The site on this reactive intermediate/imine deaminase from Desulfonatronum posed a problem of mixed chemistry. It was made of loops in which hydrophobic side chains lay among charges, amides and exposed backbone, so a helical binder had to cover greasy patches without stranding the polar groups beside them.

Target sequence: MKHCIATPDAPKAIGPYSQAVRTGNLLFLSGQLPLDPQTMQFVPGGIAEQTRQVLTNARAVLKAAGSDLEQVVKATVLLKDMNDFAAMNGVYGEFFTSDHPARSTFQVAKLPLDALVEIELIAEIQE

Starting design, a 65-residue minibinder: GLREVAERFGLTEEEARGYYEEFVERSRKLIEYVMAMEGLSEQDKRDIAADFAEIFRNFVRKALQ

Backbone model:
């Protein structure tokens, strides 16, 4: 059975989508953007600051669903500019410290709201 | 709306409008992103309106801290 996840601790899902959806013991997160959850404004700074906020937002969604970063099995990282890879990866490593998820990283033509980075996750969830 | 925000935060209607104009300016990209959406149901539109109302209230609350 499909269950939709919503938390005020991550940016609201404005539009026809959910912050995450659970089916069985798998959790699928929507791509997270570097928005302050309260004001829906981008955090100040560049790729490092945006990556940190994206992963902070993703963690909030994971926790609302009864999961956390160590239960993530797949991460997909979308970059506006592949030249930002090293800086993104440095911050990413602060969040995913061991038993790392599978990962894809690639450059896109444009991200919502002109973000520098968007990350979506698939995780396992405790029943 | 503006009247609800003015009452909630103890503002004049003019003060609440000032915050609204600032909110709209700072939220331009988000508003443009949402306005470009097509195929929205009436329920989707109501949900989006409620979301913006909550975000605006949060913006005012933070500005008054």
């Amino acid at each position: 059975m499909k269950h939709c996840i919503a938390t005020p601790d991550a940016p609201k899902a404005i539009g026809p989508y959910s912050q995450a959806v659970r089916t069985g013991n798998l959790l699928f997160l929507s791509g997270q953007l570097p928005l302050d959850p309260q004001t829906m404004q981008f955090v100040p700074g560049g790729i490092a600051e945006q990556t940190r906020q994206v992963l902070t937002n993703a963690r909030a969604v994971l926790k609302a669903a009864g999961s956390d970063l160590e239960q993530v099995v797949k991460a997909t990282v979308l970059l506006k500019d592949m030249n930002d890879f090293a800086a993104m990866n440095g911050v990413y490593g602060e969040f995913f410290t061991s038993d790392h998820p599978a990962r894809s990283t690639f450059q896109v033509a444009k991200l919502p709201l002109d973000a520098l980075v968007e990350i979506e996750l698939i995780a396992e969830i405790q029943e | 709306g503006l009247r609800e925000v003015a009452e909630r935060f103890g503002l004049t209607e003019e003060e609440a409008r000032g915050y609204y104009e600032e909110f709209v300016e700072r939220s331009r990209k988000l508003i443009e992103y949402v306005m470009a959406m097509e195929g929205l149901s009436e329920q989707d539109k109501r949900d989006i309106a409620a979301d913006f109302a909550e975000i605006f209230r949060n913006f005012v609350r933070k500005a008054l801290q």

The binder met the target mainly through its second and third helices and the loop between them. All structures and changes in binding described here were computed, and none was measured. Replacements always refer to the binder, and each step was compared with the current lead, initially the starting design.

## Step 1: S27N/D44V

S27, in helix 2, hydrogen-bonded to target Q41, while D44, in helix 3, grazed target P16. Predicted binding was essentially unchanged, and the pair was not kept. N27 preserved the hydrogen bond and V44 packed on P16, but binder K62 lost its salt bridge to target D36. These and other shifts may have cancelled.

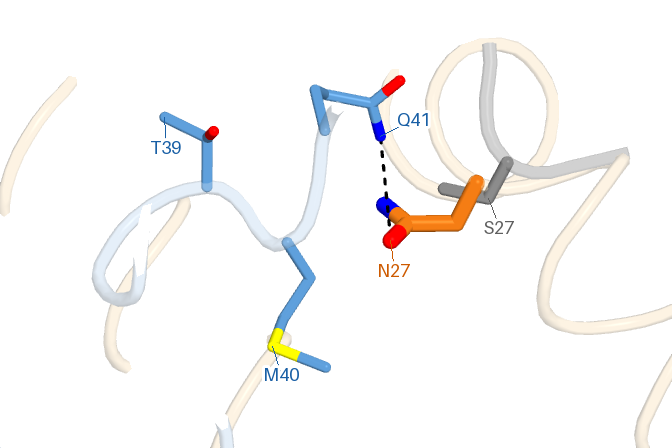
S27N beside target T39, M40 and Q41, with the old side chain gray, the new one orange and target residues blue. The close-ups each come from a single predicted structure, whose polar contacts are dashed; only those that persist from model to model count as bonds in the text.

## Step 2: E54D

E54, in helix 3, lay against target K12 and formed a salt bridge with it. The replacement made little predicted difference. D54 kept both interactions, suggesting that a shorter acid could still reach the flexible lysine.

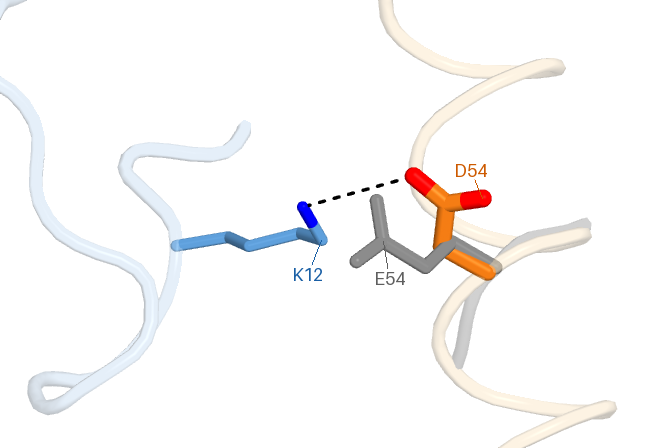
E54D with target K12.

## Step 3: S27T

This replacement added a methyl group to the serine that bonded to target Q41. The result was a predicted loss, and the binder could no longer be placed reliably. Since asparagine had been tolerated, the likely trouble was threonine's branching next to the helix backbone, more than its size.

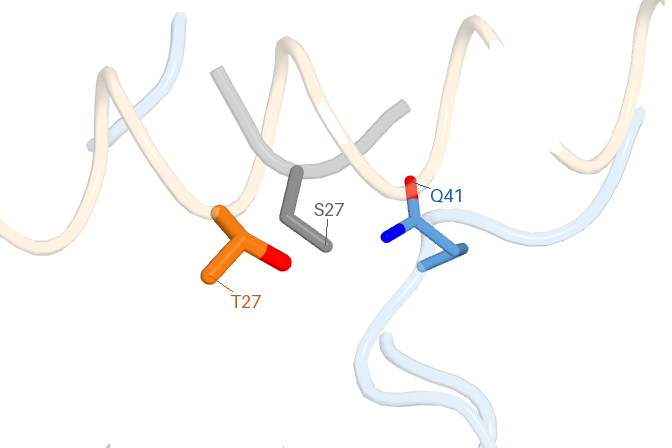
S27T with target Q41.

## Step 4: R26Y

R26, in helix 2, only brushed target Q41. With tyrosine there, predicted binding held level. Y26 packed on Q41 and made a backbone hydrogen bond with it, but binder K29 and L30 lost their packing on target L113, perhaps offsetting the new contacts.

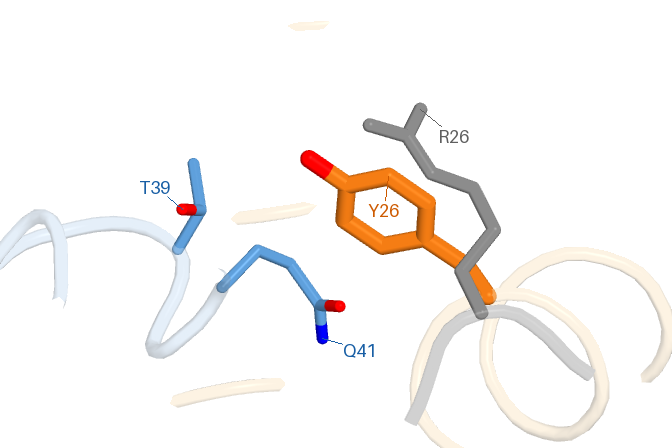
R26Y near target T39 and Q41.

## Step 5: D51E/F52W

In helix 3, D51 rested on target K12 and F52 lay at the edge of target I14. Enlarging both was predicted to diminish binding. No dependable pose emerged, so the contacts offered no explanation and neither replacement could be singled out.

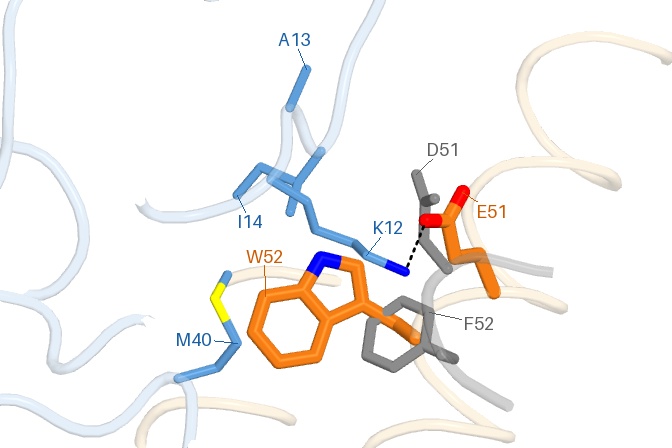
D51E/F52W near target K12, A13, I14 and M40.

## Step 6: I55V

I55, in helix 3, packed on target T39 and M40. Trimming it brought neither a predicted gain nor a loss. V55 gave up T39 but held M40, and binder D51 picked up target I14. A smaller hydrophobe apparently sufficed to match the lead.

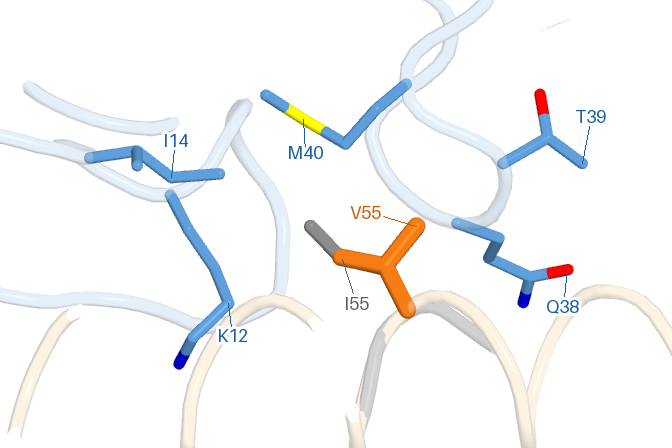
I55V among target K12, I14, Q38, T39 and M40.

## Step 7: F52V

Here F52, with its marginal contact to target I14, was changed alone. A predicted loss followed, and the binding arrangement became uncertain. So slight a contact hardly accounted for this; the ring may instead have supported the packing of the binder's own helices.

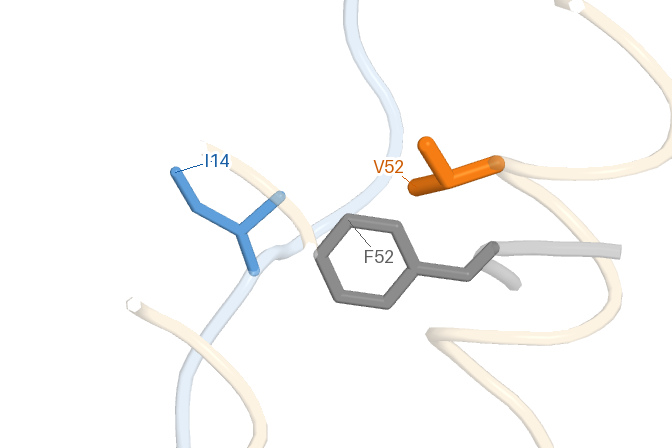
F52V with target I14.

## Step 8: R26N

The arginine skimming target Q41 became a shorter, neutral amide. Predicted binding stayed about the same. N26 touched Q41 just as lightly, and together with the tyrosine result this suggested that the starting design needed no charge here.

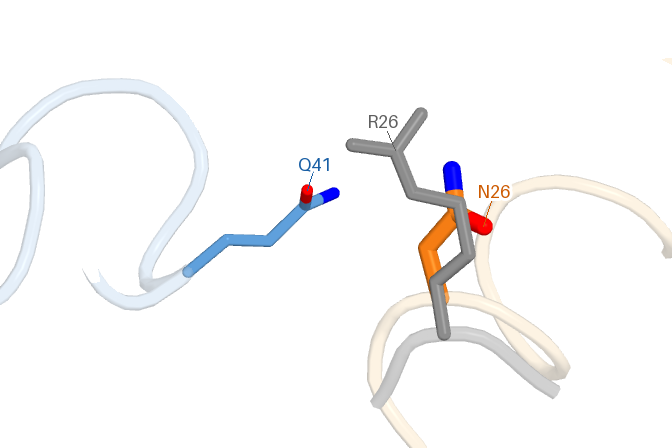
R26N with target Q41.

## Step 9: M37L/K45V

M37, in the connecting loop, packed on target G15, whereas K45, in helix 3, had no lasting target contact. The pair was predicted to boost binding and became the current lead.

L37 only grazed target G15 and P16, and V45 stayed off the target. Elsewhere, binder Y33 left target L113 and hydrogen-bonded to the backbone of target I14, while binder I55 gained packing on target K12. The benefit may have come indirectly from this reseating, though neither replacement could be credited alone.

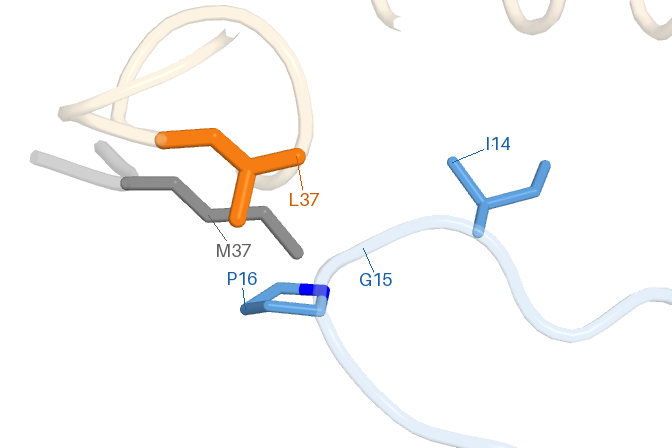
M37L beside target I14, G15 and P16.

## Step 10: L30K/F59W

L30, in helix 2, packed among target I14, M40 and L113; F59, in helix 3, made glancing contact with target T39. Together the replacements gave a large predicted loss, with no trustworthy pose. A charge in that hydrophobic patch was a plausible cause, but the bulkier tryptophan could also have interfered.

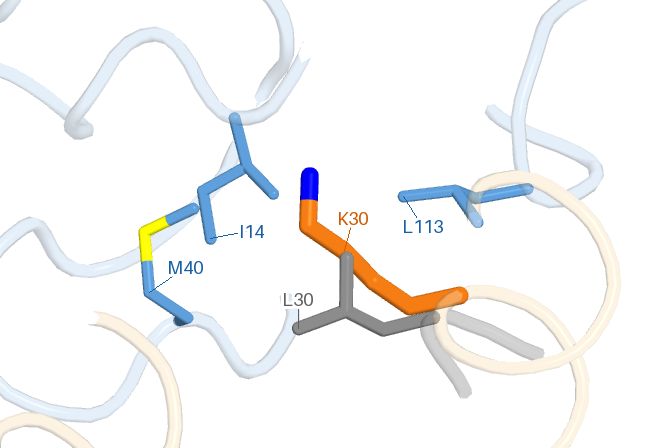
L30K among target I14, M40 and L113.

## Step 11: L30K

The leucine contacting target I14, M40 and L113 was now replaced on its own. This was predicted to diminish binding sharply, and the pose was again unresolved. Lysine was therefore enough to cause a large loss, probably because its charge would be shielded from water among nonpolar side chains.

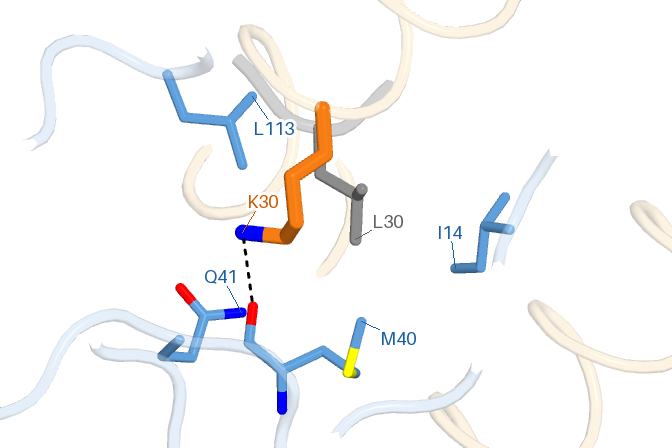
L30K alone, with target I14, M40, Q41 and L113.

## Step 12: I48N

I48, in helix 3, packed against target I14. Asparagine produced a predicted loss. N48 scarcely reached I14, and although binder Y33 now packed there, binder E54 and I55 lost their contacts with target K12. A small polar amide seemed a poor partner for the target's isoleucine.

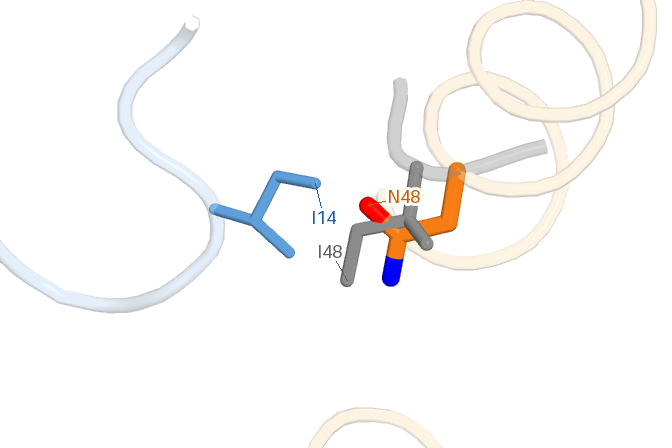
I48N with target I14.

## Step 13: I55F

In the current lead, I55 touched target K12, T39 and M40. Phenylalanine brought a large predicted gain, and this design took the lead, carrying M37L/K45V with it.

F55 packed on T39 and M40 but not K12. Binder F23 and F59 gained packing on target Q41, and the salt bridge to target K12 passed from binder E54 to D51. Since valine had merely matched isoleucine in the starting design, the broader ring probably filled this space better and settled both helices against the target.

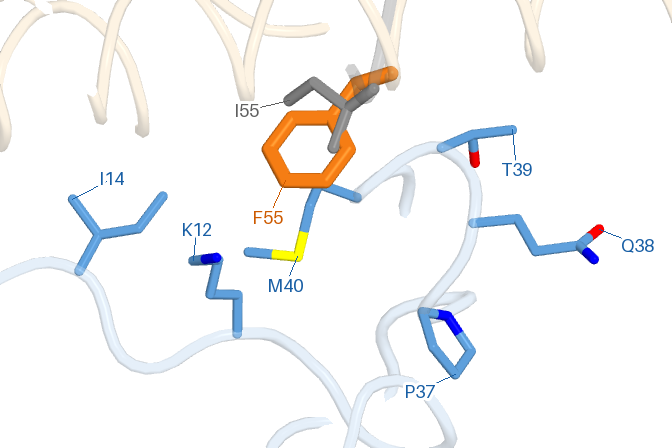
I55F among target K12, I14, P37, Q38, T39 and M40.

## Step 14: K62Q

K62, in helix 3, formed a salt bridge with target D36, hydrogen-bonded to target Q38 and packed on Q38 and T39. Removing its charge left predicted binding much as it was, and lysine stayed. Q62 made only a hydrogen bond to D36, suggesting that a neutral polar partner was adequate.

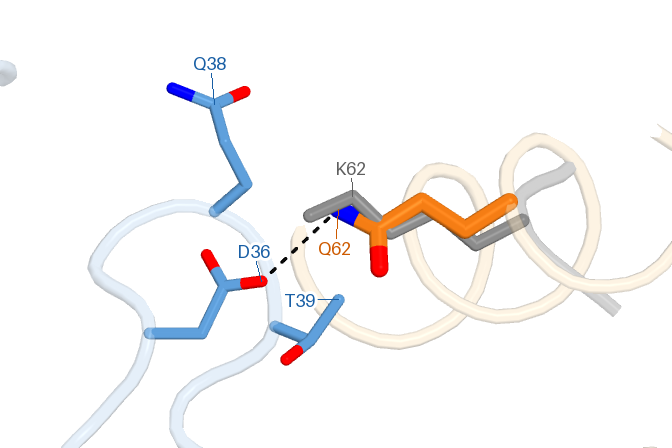
K62Q with target D36, Q38 and T39.

## Step 15: S27A/F52Y

S27 supplied a hydrogen bond to target Q41, and F52 touched target I14 only lightly. The predicted loss was large, and no convincing placement remained. Alanine could not make the side-chain hydrogen bond, and tyrosine added a hydroxyl at a position already sensitive to change. Either or both could have been responsible.

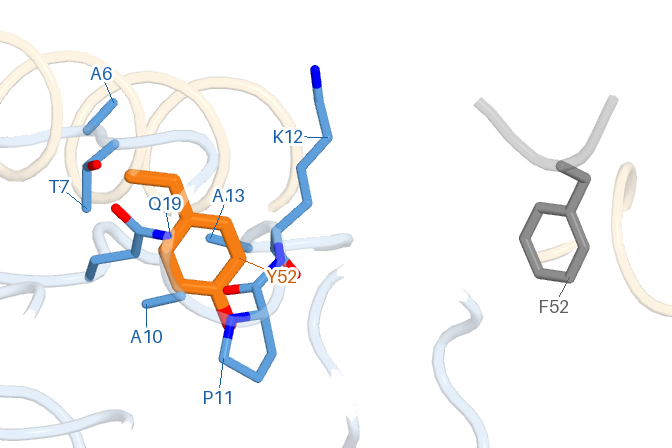
F52Y laid onto the earlier design's pose, with target A6, T7, A10, P11, K12, A13 and Q19.

## Step 16: R26A

R26 now made faint contact with target Q41 and F42. Cutting it back to alanine was predicted to diminish binding greatly and left the pose in doubt. Those faint contacts did not explain the result. Tyrosine and asparagine had been tolerated in the starting design, so either the position needed more than a methyl group or the current lead depended on it more.

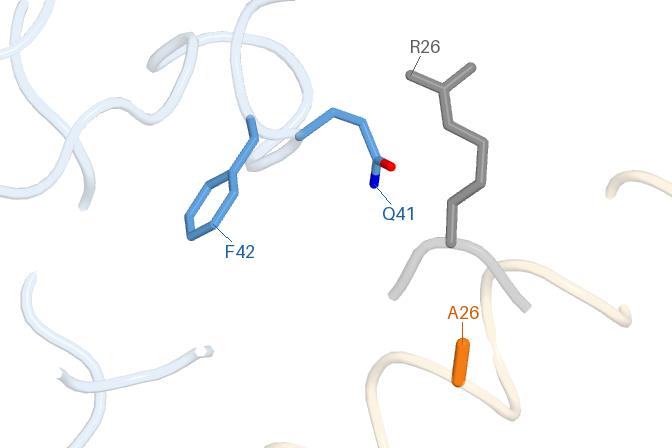
R26A laid onto the earlier design's pose, with target Q41 and F42.

## Step 17: F23L/F52L

F23, in helix 2, packed on target Q41, while F52 remained on the fringe of target I14. Exchanging both rings for leucine gave a large predicted loss and no reliable pose. Poorer cover of Q41 or looser packing within the binder could have contributed, but the two replacements were not separated.

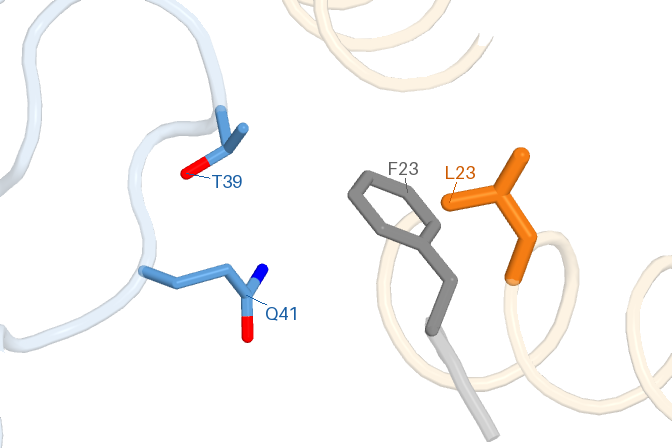
F23L laid onto the earlier design's pose, with target T39 and Q41.

## Step 18: D51V/K62R

D51 packed on target K12 and formed a salt bridge with it; K62 engaged target D36, Q38 and T39. The combination was predicted to diminish binding. V51 still touched K12 but could not pair with its charge. R62 kept the D36 bridge and Q38 packing, losing the Q38 hydrogen bond and the T39 contact. Because glutamine had been tolerated at 62, the missing acid at 51 was the likelier cause, though it was not tested alone.

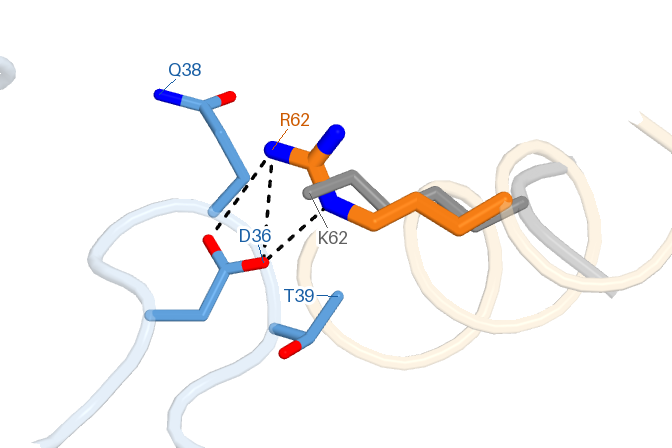
K62R with target D36, Q38 and T39.

## Step 19: L37Q/F55K

In the current lead, L37 packed on target G15, and F55 on target T39 and M40. A large predicted loss resulted. Q37 merely skimmed target I14, G15 and P16, while K55 lay on target Q38, T39 and M40. Binder K29 lost its packing on target L113 and D114, and binder Y33 its bond to the target I14 backbone. Polar groups probably suited these surfaces poorly, though the share of each replacement was unknown.

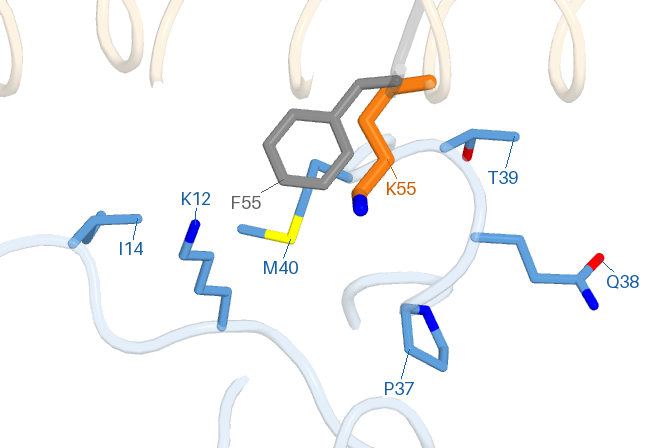
F55K among target K12, I14, P37, Q38, T39 and M40.

## The resulting design and what the site wanted

The best design came from step 13 and carried M37L/K45V/I55F. It showed a large predicted gain over the start, with a confidently modelled interface.

Final design: GLREVAERFGLTEEEARGYYEEFVERSRKLIEYVMALEGLSEQDVRDIAADFAEFFRNFVRKALQ

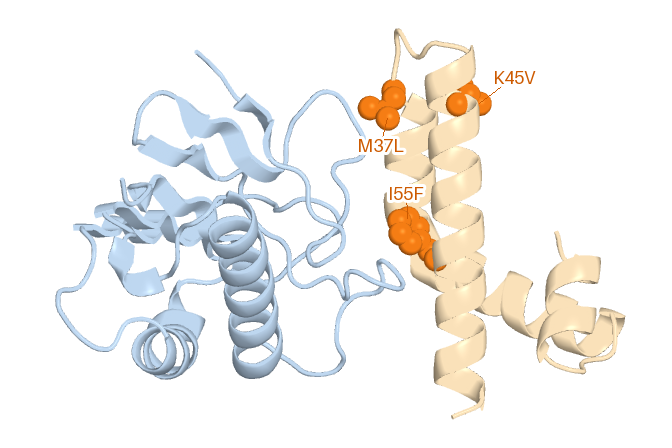
The final complex, with the target pale blue, the binder pale orange and the side chains that differ from the start as orange spheres.

The predictions favored a hydrophobic center: binder L30 on target M40 and L113, I48 on target I14, and above all an aromatic ring at 55 on target T39 and M40. Leucine at 37, over target G15, was favored only as a pair with valine at 45.

Around that center, the favored design placed binder F23, F59 and the hydroxyl of S27 at target Q41, with Y33 bonded to the target I14 backbone and N58 to the target Q38 backbone. Binder D51 paired with target K12, and binder K29 with target D114. Target D36 was served about equally by lysine or glutamine at 62.

The predictions argued against lysine at 30, asparagine at 48, threonine at 27 and alanine at 26, and, on evidence from paired replacements only, against removing the acid at 51 or making 37 and 55 polar. They also favored keeping F52: it hardly met the target, yet every variant that replaced it showed a predicted loss.